# Antibody substitutions against a Rodentolepis nana DUF3969 family protein

The target was a DUF3969 family protein from Rodentolepis nana: MEKTIITEDNGVVLLKDEHLIHFSLFQFYPNITEDPFVMDTVSKASMLALCEWIDYRDINRMINRVGEFEKDFLDAHRSEFADLMDAAETLGFQAFLDVYNSLL

The starting antibody Fv, numbered sequentially along each chain, was: VH: QVQLVQSGAELKKPGASVKLSCKASGYTRTDQEMSWVKQATGQGLEWIGEIVRFISKTYYNEKFKGRATLTADKSTSTAYMELRSLRSEDSAVYFCARIDFVEYDVIWGTGTTVTVSS VL: DIQMTQSPSSLSASVGDRVTITCKASDHIDKYLAWYQQKPGQAPRLLISGASNLVTGVPSRFSGSGTGKDYTLTISSLQPEDFATYYCQQYKEFPKTFGGGTKVEIK

Predicted structure:
């Protein structure tokens, strides 16, 4: 399943099942079926960065480098990390928040 | 830790209107929705409606549609429920509730008692 | 609208008893079901979401199960603080609807 998101800055992001399962917001609202799904509280850049985190964390888990990836991601996105934490909270991305609440 | 602080008790006559408030304190940026629930004395819970701000939509139970209006003020982190053309059967405690998407929980206000009597 | 039929409407039980409460939906709700506990004079408290997902901080003696239209809340060993009214709520479709409640009383 895929879901097209219109972001707060009018960007377009395509979310796949492997991304959607991480965002509890979609778990609590199965009855909102609009396509595209308008989300005026998260930027395109933040959404894409969170998807990148999901994609690469799974790869790094397979090669046993999860802790290193998590720190590298923080360093790579440090200047906008407050925005990423805001986006993660909005989407209900508990896994992301668990990691970075403990590192920050 | 978010708390939902609800406005004080209301005594109204039939035909009047009431506007109840629900303010989030201890803020989180997840002020993305608010639901409202009625409970008459000694009765069960009844969903009134829900303002879902992240898609700019408001949903109502048809039993209250036309009499209930849900609004929110983002600058004050306050949601409102206005109920018009009050009847004696509208006497109840009215709760606001918010989903905590991070903790997979629901935060409830303490409730506002509305009494409608002649 | 999806109606939730909750049973029993009340029950009496002793501390240590196993308690089972059921909710039947008028249409399939795909596990989009919550269980709430409410004590007199208090707001409801979420116990379980998604039919079986226990909220952090809720004792493990509470469990939920079910699929399709039929759902169950189980308290494996009733404690004094568990005497309350329990409600199910479906959130598969708008309007969200509650069951009629089950009052659990001390025997």
């Amino acid at each position: 399943m895929e879901k097209t998101i219109i972001t707060e800055d009018n960007g377009v992001v395509l979310l796949k099942d492997e991304h959607l399962i991480h965002f509890s917001l979609f778990q609590f609202y199965p009855n909102i079926t609009e396509d595209p799904f308008v989300m005026d509280t998260v930027s395109k850049a933040s959404m894409l960065a969170l998807c990148e985190w999901i994609d690469y964390r799974d790869i790094n888990r397979m090669i046993n480098r999860v802790g290193e990836f998590e720190k590298d991601f923080l360093d790579a996105h440090r200047s906008e990390f407050a925005d990423l934490m805001d986006a993660a909270e909005t989407l209900g991305f508990q896994a992301f928040l668990d990691v970075y609440n403990s590192l920050l | 830790q978010v708390q939902l602080v609800q406005s004080g008790a209301e005594l109204k006559k039939p035909g009047a209107s009431v506007k109840l408030s629900c303010k989030a304190s201890g803020y989180t940026r997840t002020d993305q929705e608010m639901s409202w629930v009625k409970q008459a004395t000694g009765q069960g819970l009844e969903w009134i409606g829900e303002i879902v701000r992240f898609i700019s939509k408001t949903y109502y139970n048809e039993k209250f549609k036309g009499r209930a209006t849900l609004t929110a003020d983002k600058s004050t982190s306050t949601a409102y429920m206005e109920l018009r053309s009050l009847r004696s059967e509208d006497s109840a405690v009215y709760f606001c509730a918010r989903i905590d998407f991070v903790e997979y929980d629901v935060i409830w206000g303490t409730g506002t008692t509305v009494t409608v009597s002649s | 609208d999806i109606q939730m039929t909750q049973s029993p409407s009340s029950l009496s039980a002793s501390v240590g008893d196993r308690v089972t409460i059921t909710c039947k939906a008028s249409d399939h709700i795909d596990k989009y079901l919550a269980w709430y506990q409410q004590k007199p004079g208090q707001a409801p408290r979420l116990l379980i979401s998604g039919a079986s997902n226990l909220v952090t901080g809720v004792p493990s003696r509470f469990s939920g199960s079910g699929t399709g239209k039929d759902y169950t809340l189980t308290i494996s060993s009733l404690q004094p603080e568990d005497f309350a009214t329990y409600y199910c709520q479906q959130y598969k479709e708008f309007p969200k609807t509650f069951g009629g409640g089950t009052k659990v009383e001390i025997k």

Every structure and every effect on binding described here came from computation, not experiment.

## Heavy Y59F, light S49D and light Y91S

Together, heavy Y59F, light S49D and light Y91S were predicted to weaken binding greatly. Light Y91 in CDR-L3 had rested against target F28. Light framework residue S49 had only grazed that ring, and heavy Y59 in CDR-H2 had brushed target I32 and E34. The variant could not be placed reliably, so lost aromatic packing was only a plausible cause. The starting design remained the incumbent.

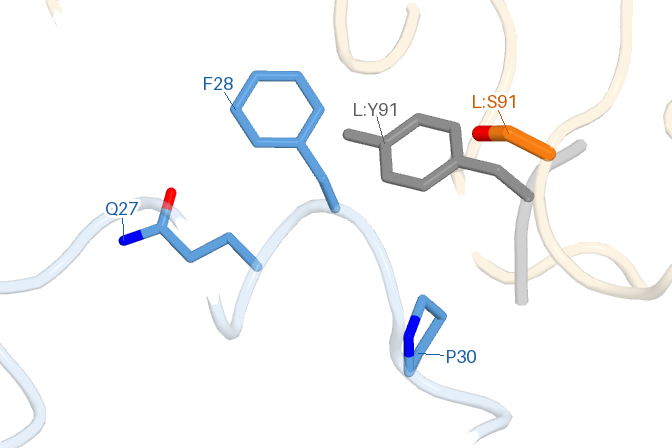
Light Y91S is shown with the old side chain in gray, the new one in orange, and target Q27, F28 and P30 in blue. In every panel, a dashed line is a polar contact in that particular model; the discussion ignores those that don't recur across predictions.

## Heavy F54Y

Heavy F54Y was predicted to weaken binding sharply. This CDR-H2 phenylalanine had sat among target L25, Y29, I32 and F37. Tyrosine gave no dependable model of the complex, perhaps because this hydrophobic patch had no room or hydrogen-bond partner for the added hydroxyl.

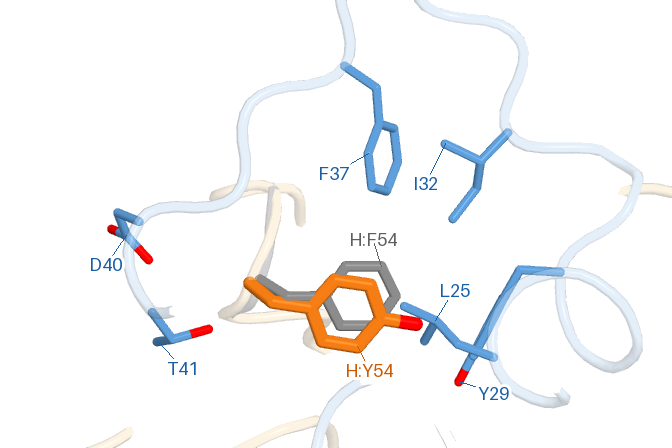
Heavy F54Y is shown among target L25, Y29, I32 and F37.

## Heavy E50F, heavy Y104F and light S49A

Predicted binding became much weaker with heavy E50F, heavy Y104F and light S49A. Heavy E50 in CDR-H2 had hydrogen-bonded to target Y29, heavy Y104 in CDR-H3 had lain against target S24, F28 and Q94, and light S49 had been peripheral. A phenylalanine side chain could not supply that hydrogen bond, but the pose was uncertain and no substitution could be singled out.

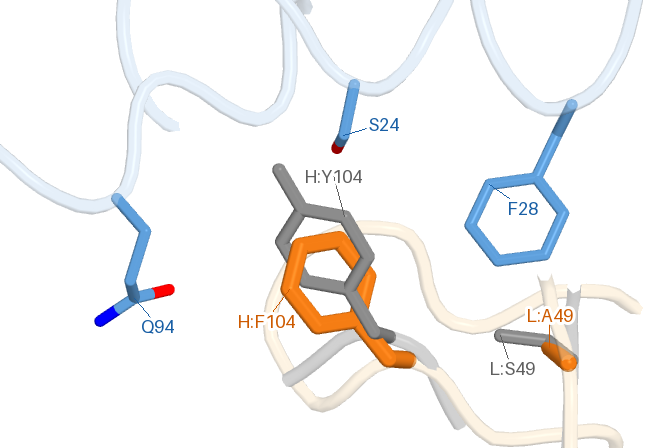
Heavy Y104F and light S49A appear with target S24, F28 and Q94.

## Heavy R53Y and I55N

The CDR-H2 pair heavy R53Y and I55N was predicted to strengthen binding greatly, and this variant became the incumbent. Heavy R53 had skimmed target D40, whereas the tyrosine made no lasting contact. Heavy I55 had touched target I32 and F37, while the asparagine met V38 instead.

Nearby, heavy F54 gained packing against target M39 and a backbone-to-backbone hydrogen bond with target D40, which also bonded to heavy S56. The benefit may have come from a better fit of the whole loop, though neither substitution was tested alone.

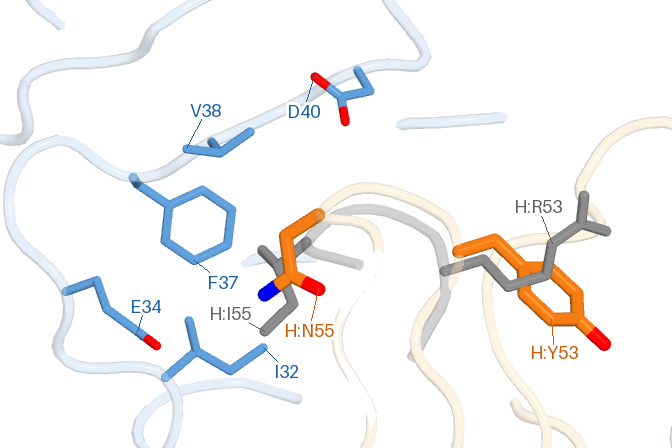
Heavy I55N and R53Y are drawn with target I32, F37, V38 and D40.

## Heavy F101G and light F94M

Combining heavy F101G with light F94M was predicted to weaken binding severely. Heavy F101 in CDR-H3 had contacted target L25, F28 and Y29, with its backbone bonded to S24. Light F94 in CDR-L3 had covered target Y29, N31 and I32. No trustworthy pose emerged. Removing both rings probably cost hydrophobic packing, and glycine may also have loosened CDR-H3.

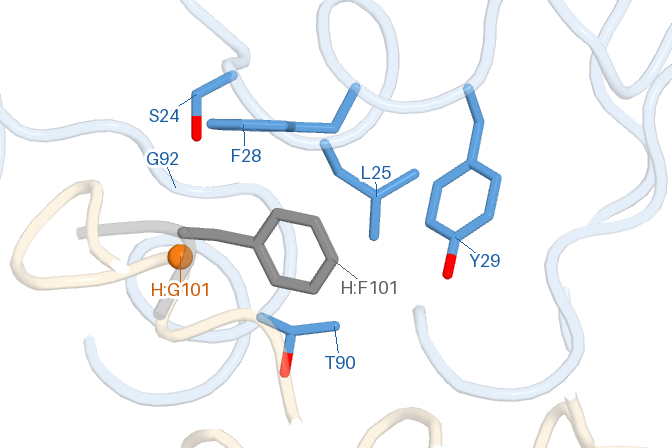
Heavy F101G is laid onto the earlier design's pose beside target S24, L25, F28 and Y29.

## Heavy D31H

Heavy D31H left predicted binding essentially unchanged and was not carried forward. Neither side chain at this CDR-H1 position engaged the target consistently. Elsewhere, heavy V52 gained contact with target I32, while heavy Q32 lost its hydrogen bond to target T41 and its packing against T41 and T90.

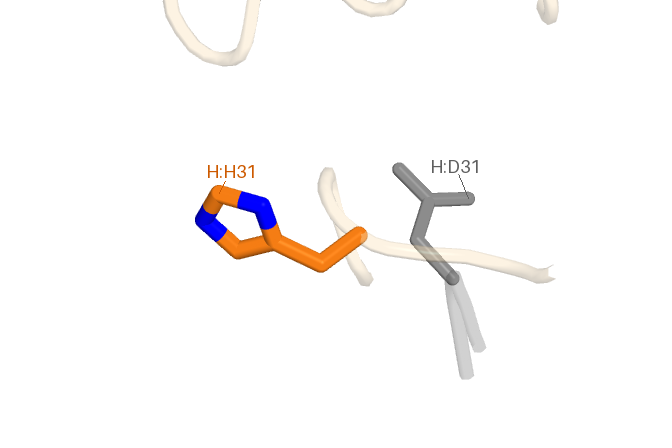
Heavy D31H is shown with no target residue near enough to draw.

## Heavy Y104E

Heavy Y104E was predicted to strengthen binding and joined the incumbent. Glutamate lay against target S24 and F28, just as tyrosine had. An aromatic ring therefore seemed unnecessary at this CDR-H3 position, but the contacts did not explain the gain.

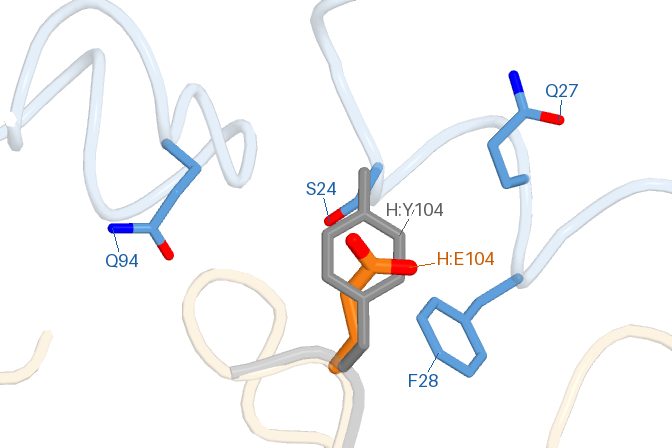
Heavy Y104E appears beside target S24, Q27, F28 and Q94.

## Heavy T30N, E50R and I99N

The variant carrying heavy T30N, E50R and I99N was predicted to bind far more weakly. In the incumbent, heavy T30 in CDR-H1 hydrogen-bonded to target T90, heavy E50 bonded to target Y29, and heavy I99 in CDR-H3 leaned on target F28 and Y29. Reversing a charge and adding polarity beside those rings may both have hurt, but the new complex was too uncertain to tell.

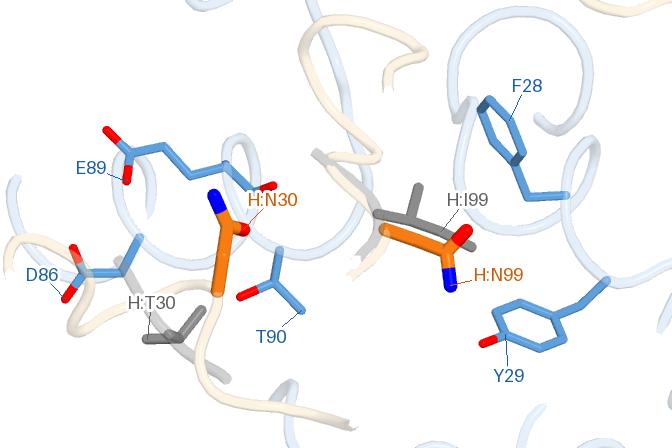
Heavy I99N and T30N are laid onto the earlier design's pose with target F28, Y29, D86, E89 and T90.

## Heavy E33P, S56K and F101L

Heavy E33P, S56K and F101L were jointly predicted to strengthen binding, and all three entered the incumbent. In CDR-H1, proline kept the glutamate's contact with target Y29. In CDR-H2, lysine packed against target D40 in place of the serine's hydrogen bond. In CDR-H3, leucine preserved the backbone bond to target S24 and the contacts with L25, F28 and Y29.

Heavy R29, T30 and V52 gained packing against target M85, D86 and I32, respectively, while heavy Q32 let go of target T41 and T90. Removing a charge beside target Y29 may have helped, but the individual contributions were not separated.

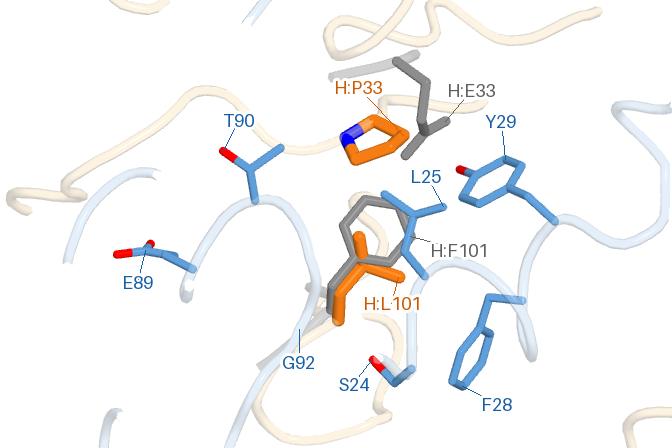
Heavy F101L and E33P are shown with target S24, L25, F28 and Y29.

## Heavy F54L and L101Y

Pairing heavy F54L with L101Y was predicted to weaken binding substantially. Leucine at heavy 54 reached only target L25, giving up Y29, I32, F37, M39 and the backbone bond with D40. Tyrosine at heavy 101 lost target Y29 but added packing against S24, T90 and G92 and a hydrogen bond to the T90 backbone.

Heavy K56 also formed a salt bridge with target D40, and heavy R29 moved its salt bridge from target D86 to E89. These new polar contacts apparently could not make up for the lost packing.

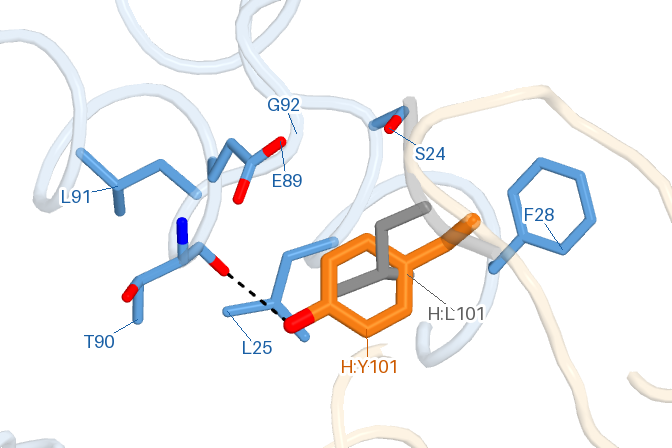
Heavy L101Y is drawn with target S24, L25, F28, T90 and G92.

## Heavy F54L, heavy N55L and light Y91K

Much weaker binding was predicted for heavy F54L, heavy N55L and light Y91K. Heavy F54 had spanned the hydrophobic patch, and heavy N55 had touched target V38. Light Y91 had met target F28 and P30 while bonding to N31 through its backbone. The variant found no convincing position on the target, possibly because both aromatic rings were gone.

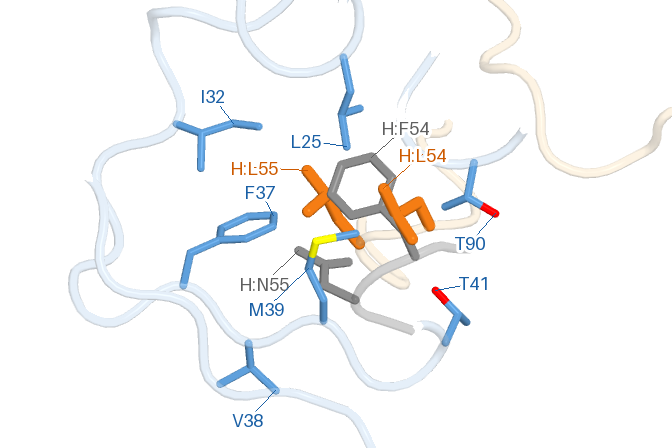
Heavy F54L and N55L appear with target L25, I32, F37, V38 and M39.

## Light Y32L

On its own, light Y32L was predicted to weaken binding greatly. Both side chains at this CDR-L1 position touched target P30, so the contacts did not account for the loss. Aromatic faces often stack favorably against proline, an interaction that leucine may have failed to replace.

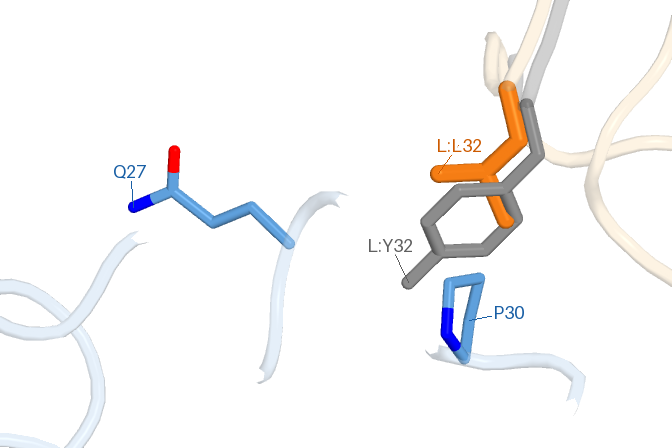
Light Y32L is shown next to target Q27 and P30.

## Heavy L101I and light Y91T

With heavy L101I and light Y91T, predicted binding weakened steeply. Isoleucine stayed against target L25 and F28 and kept the backbone bond to S24, but traded packing on Y29 for S24. The short threonine scarcely reached target F28 and P30, and the backbone bond to N31 disappeared.

Contacts also shifted elsewhere, including a new salt bridge from heavy R29 to target E89. Poorer coverage of target F28 through N31 was a likely cause, and either substitution could have contributed.

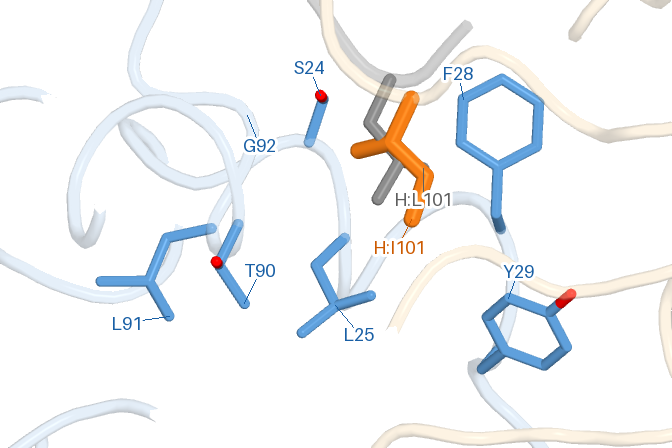
Heavy L101I is drawn among target S24, L25, F28 and Y29.

## Heavy R29G, F54I and I99L

Heavy R29G, F54I and I99L were predicted to weaken binding by a wide margin. Glycine in CDR-H1 lost the arginine's salt bridge with target D86, its hydrogen bond to the A82 backbone, and its packing against M85 and E89. Isoleucine at heavy 54 retained target L25, F37 and M39 but lost Y29, I32 and the D40 bond.

Leucine at heavy 99 kept target F28 and added Y29, while light Y91 lost target P30. The losses at heavy 29 and 54 probably outweighed that added contact.

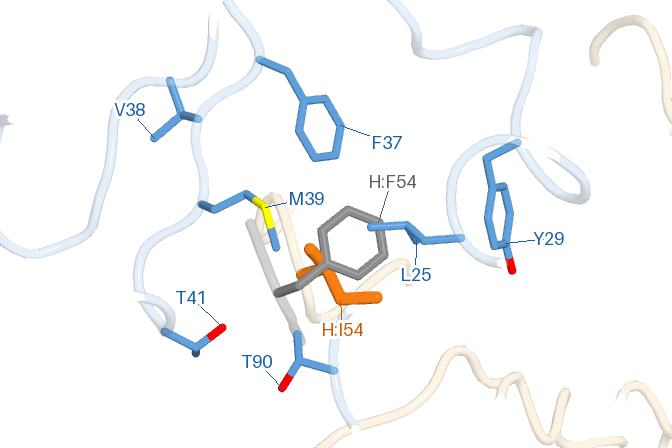
Heavy F54I appears with target L25, Y29, F37 and M39.

## Heavy T30V and E50L

Introducing heavy T30V and E50L was predicted to weaken binding severely. Valine lost the threonine's contact with target D86. Leucine still touched target Y29 but could not hydrogen-bond to it. Heavy F54 also slipped from target Y29 and M39, and heavy V102 from target E89. The glutamate's bond may have helped organize the neighboring packing, although heavy E50 was never changed alone.

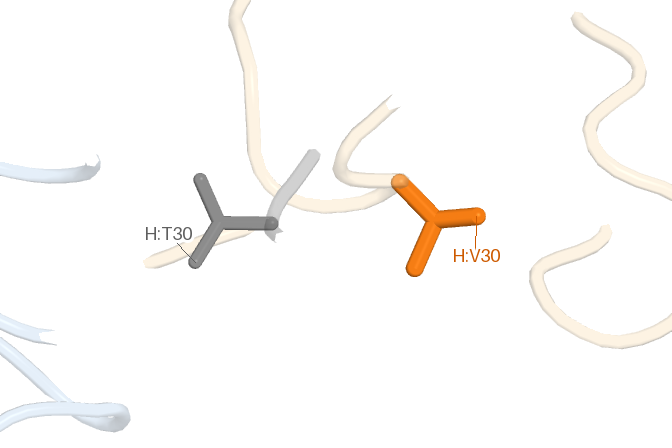
Heavy T30V is shown with the old binder laid onto the new pose and no target residue close enough to draw.

## Final design and target preferences

The best design carried heavy E33P, R53Y, I55N, S56K, F101L and Y104E, with an unchanged light chain. Its interface was modelled with confidence, and it was predicted to bind far more strongly than the starting design.

Its sequence was: VH: QVQLVQSGAELKKPGASVKLSCKASGYTRTDQPMSWVKQATGQGLEWIGEIVYFNKKTYYNEKFKGRATLTADKSTSTAYMELRSLRSEDSAVYFCARIDLVEEDVIWGTGTTVTVSS VL: DIQMTQSPSSLSASVGDRVTITCKASDHIDKYLAWYQQKPGQAPRLLISGASNLVTGVPSRFSGSGTGKDYTLTISSLQPEDFATYYCQQYKEFPKTFGGGTKVEIK

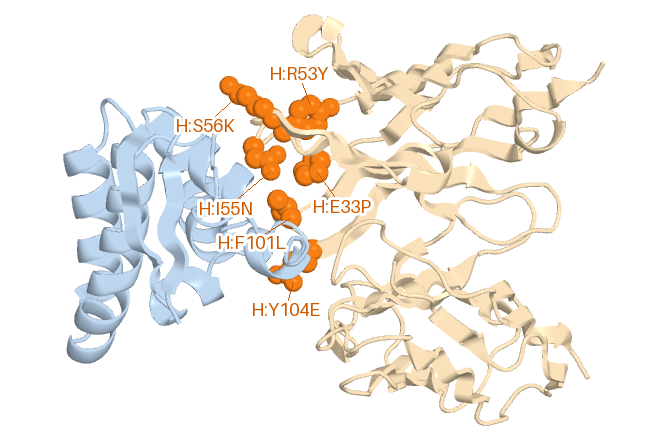
The whole final complex shows the target in pale blue, the binder in pale orange, and side chains that differ from the start as orange spheres.

The predictions favored hydrophobic coverage of target L25, F28, Y29, P30, I32, F37 and M39. This came chiefly from phenylalanine at heavy 54, aromatic rings at light 32, 91 and 94, and nonpolar side chains at heavy 33, 99 and 101. Heavy 101 accommodated phenylalanine or leucine.

Around that core, the favored designs kept heavy E50 to bond with target Y29 and heavy R29 to pair with target D86. Heavy Y53 and N55 together accompanied a CDR-H2 backbone bond to target D40, and glutamate was preferred to tyrosine at heavy 104.

The clearest substitutions to avoid were heavy F54Y and light Y32L, each predicted to weaken binding greatly by itself. On the less direct evidence of combined substitutions, the predictions also disfavored aliphatic residues at heavy 54, glycine, tyrosine or isoleucine at heavy 101, and replacing heavy E50 or light Y91.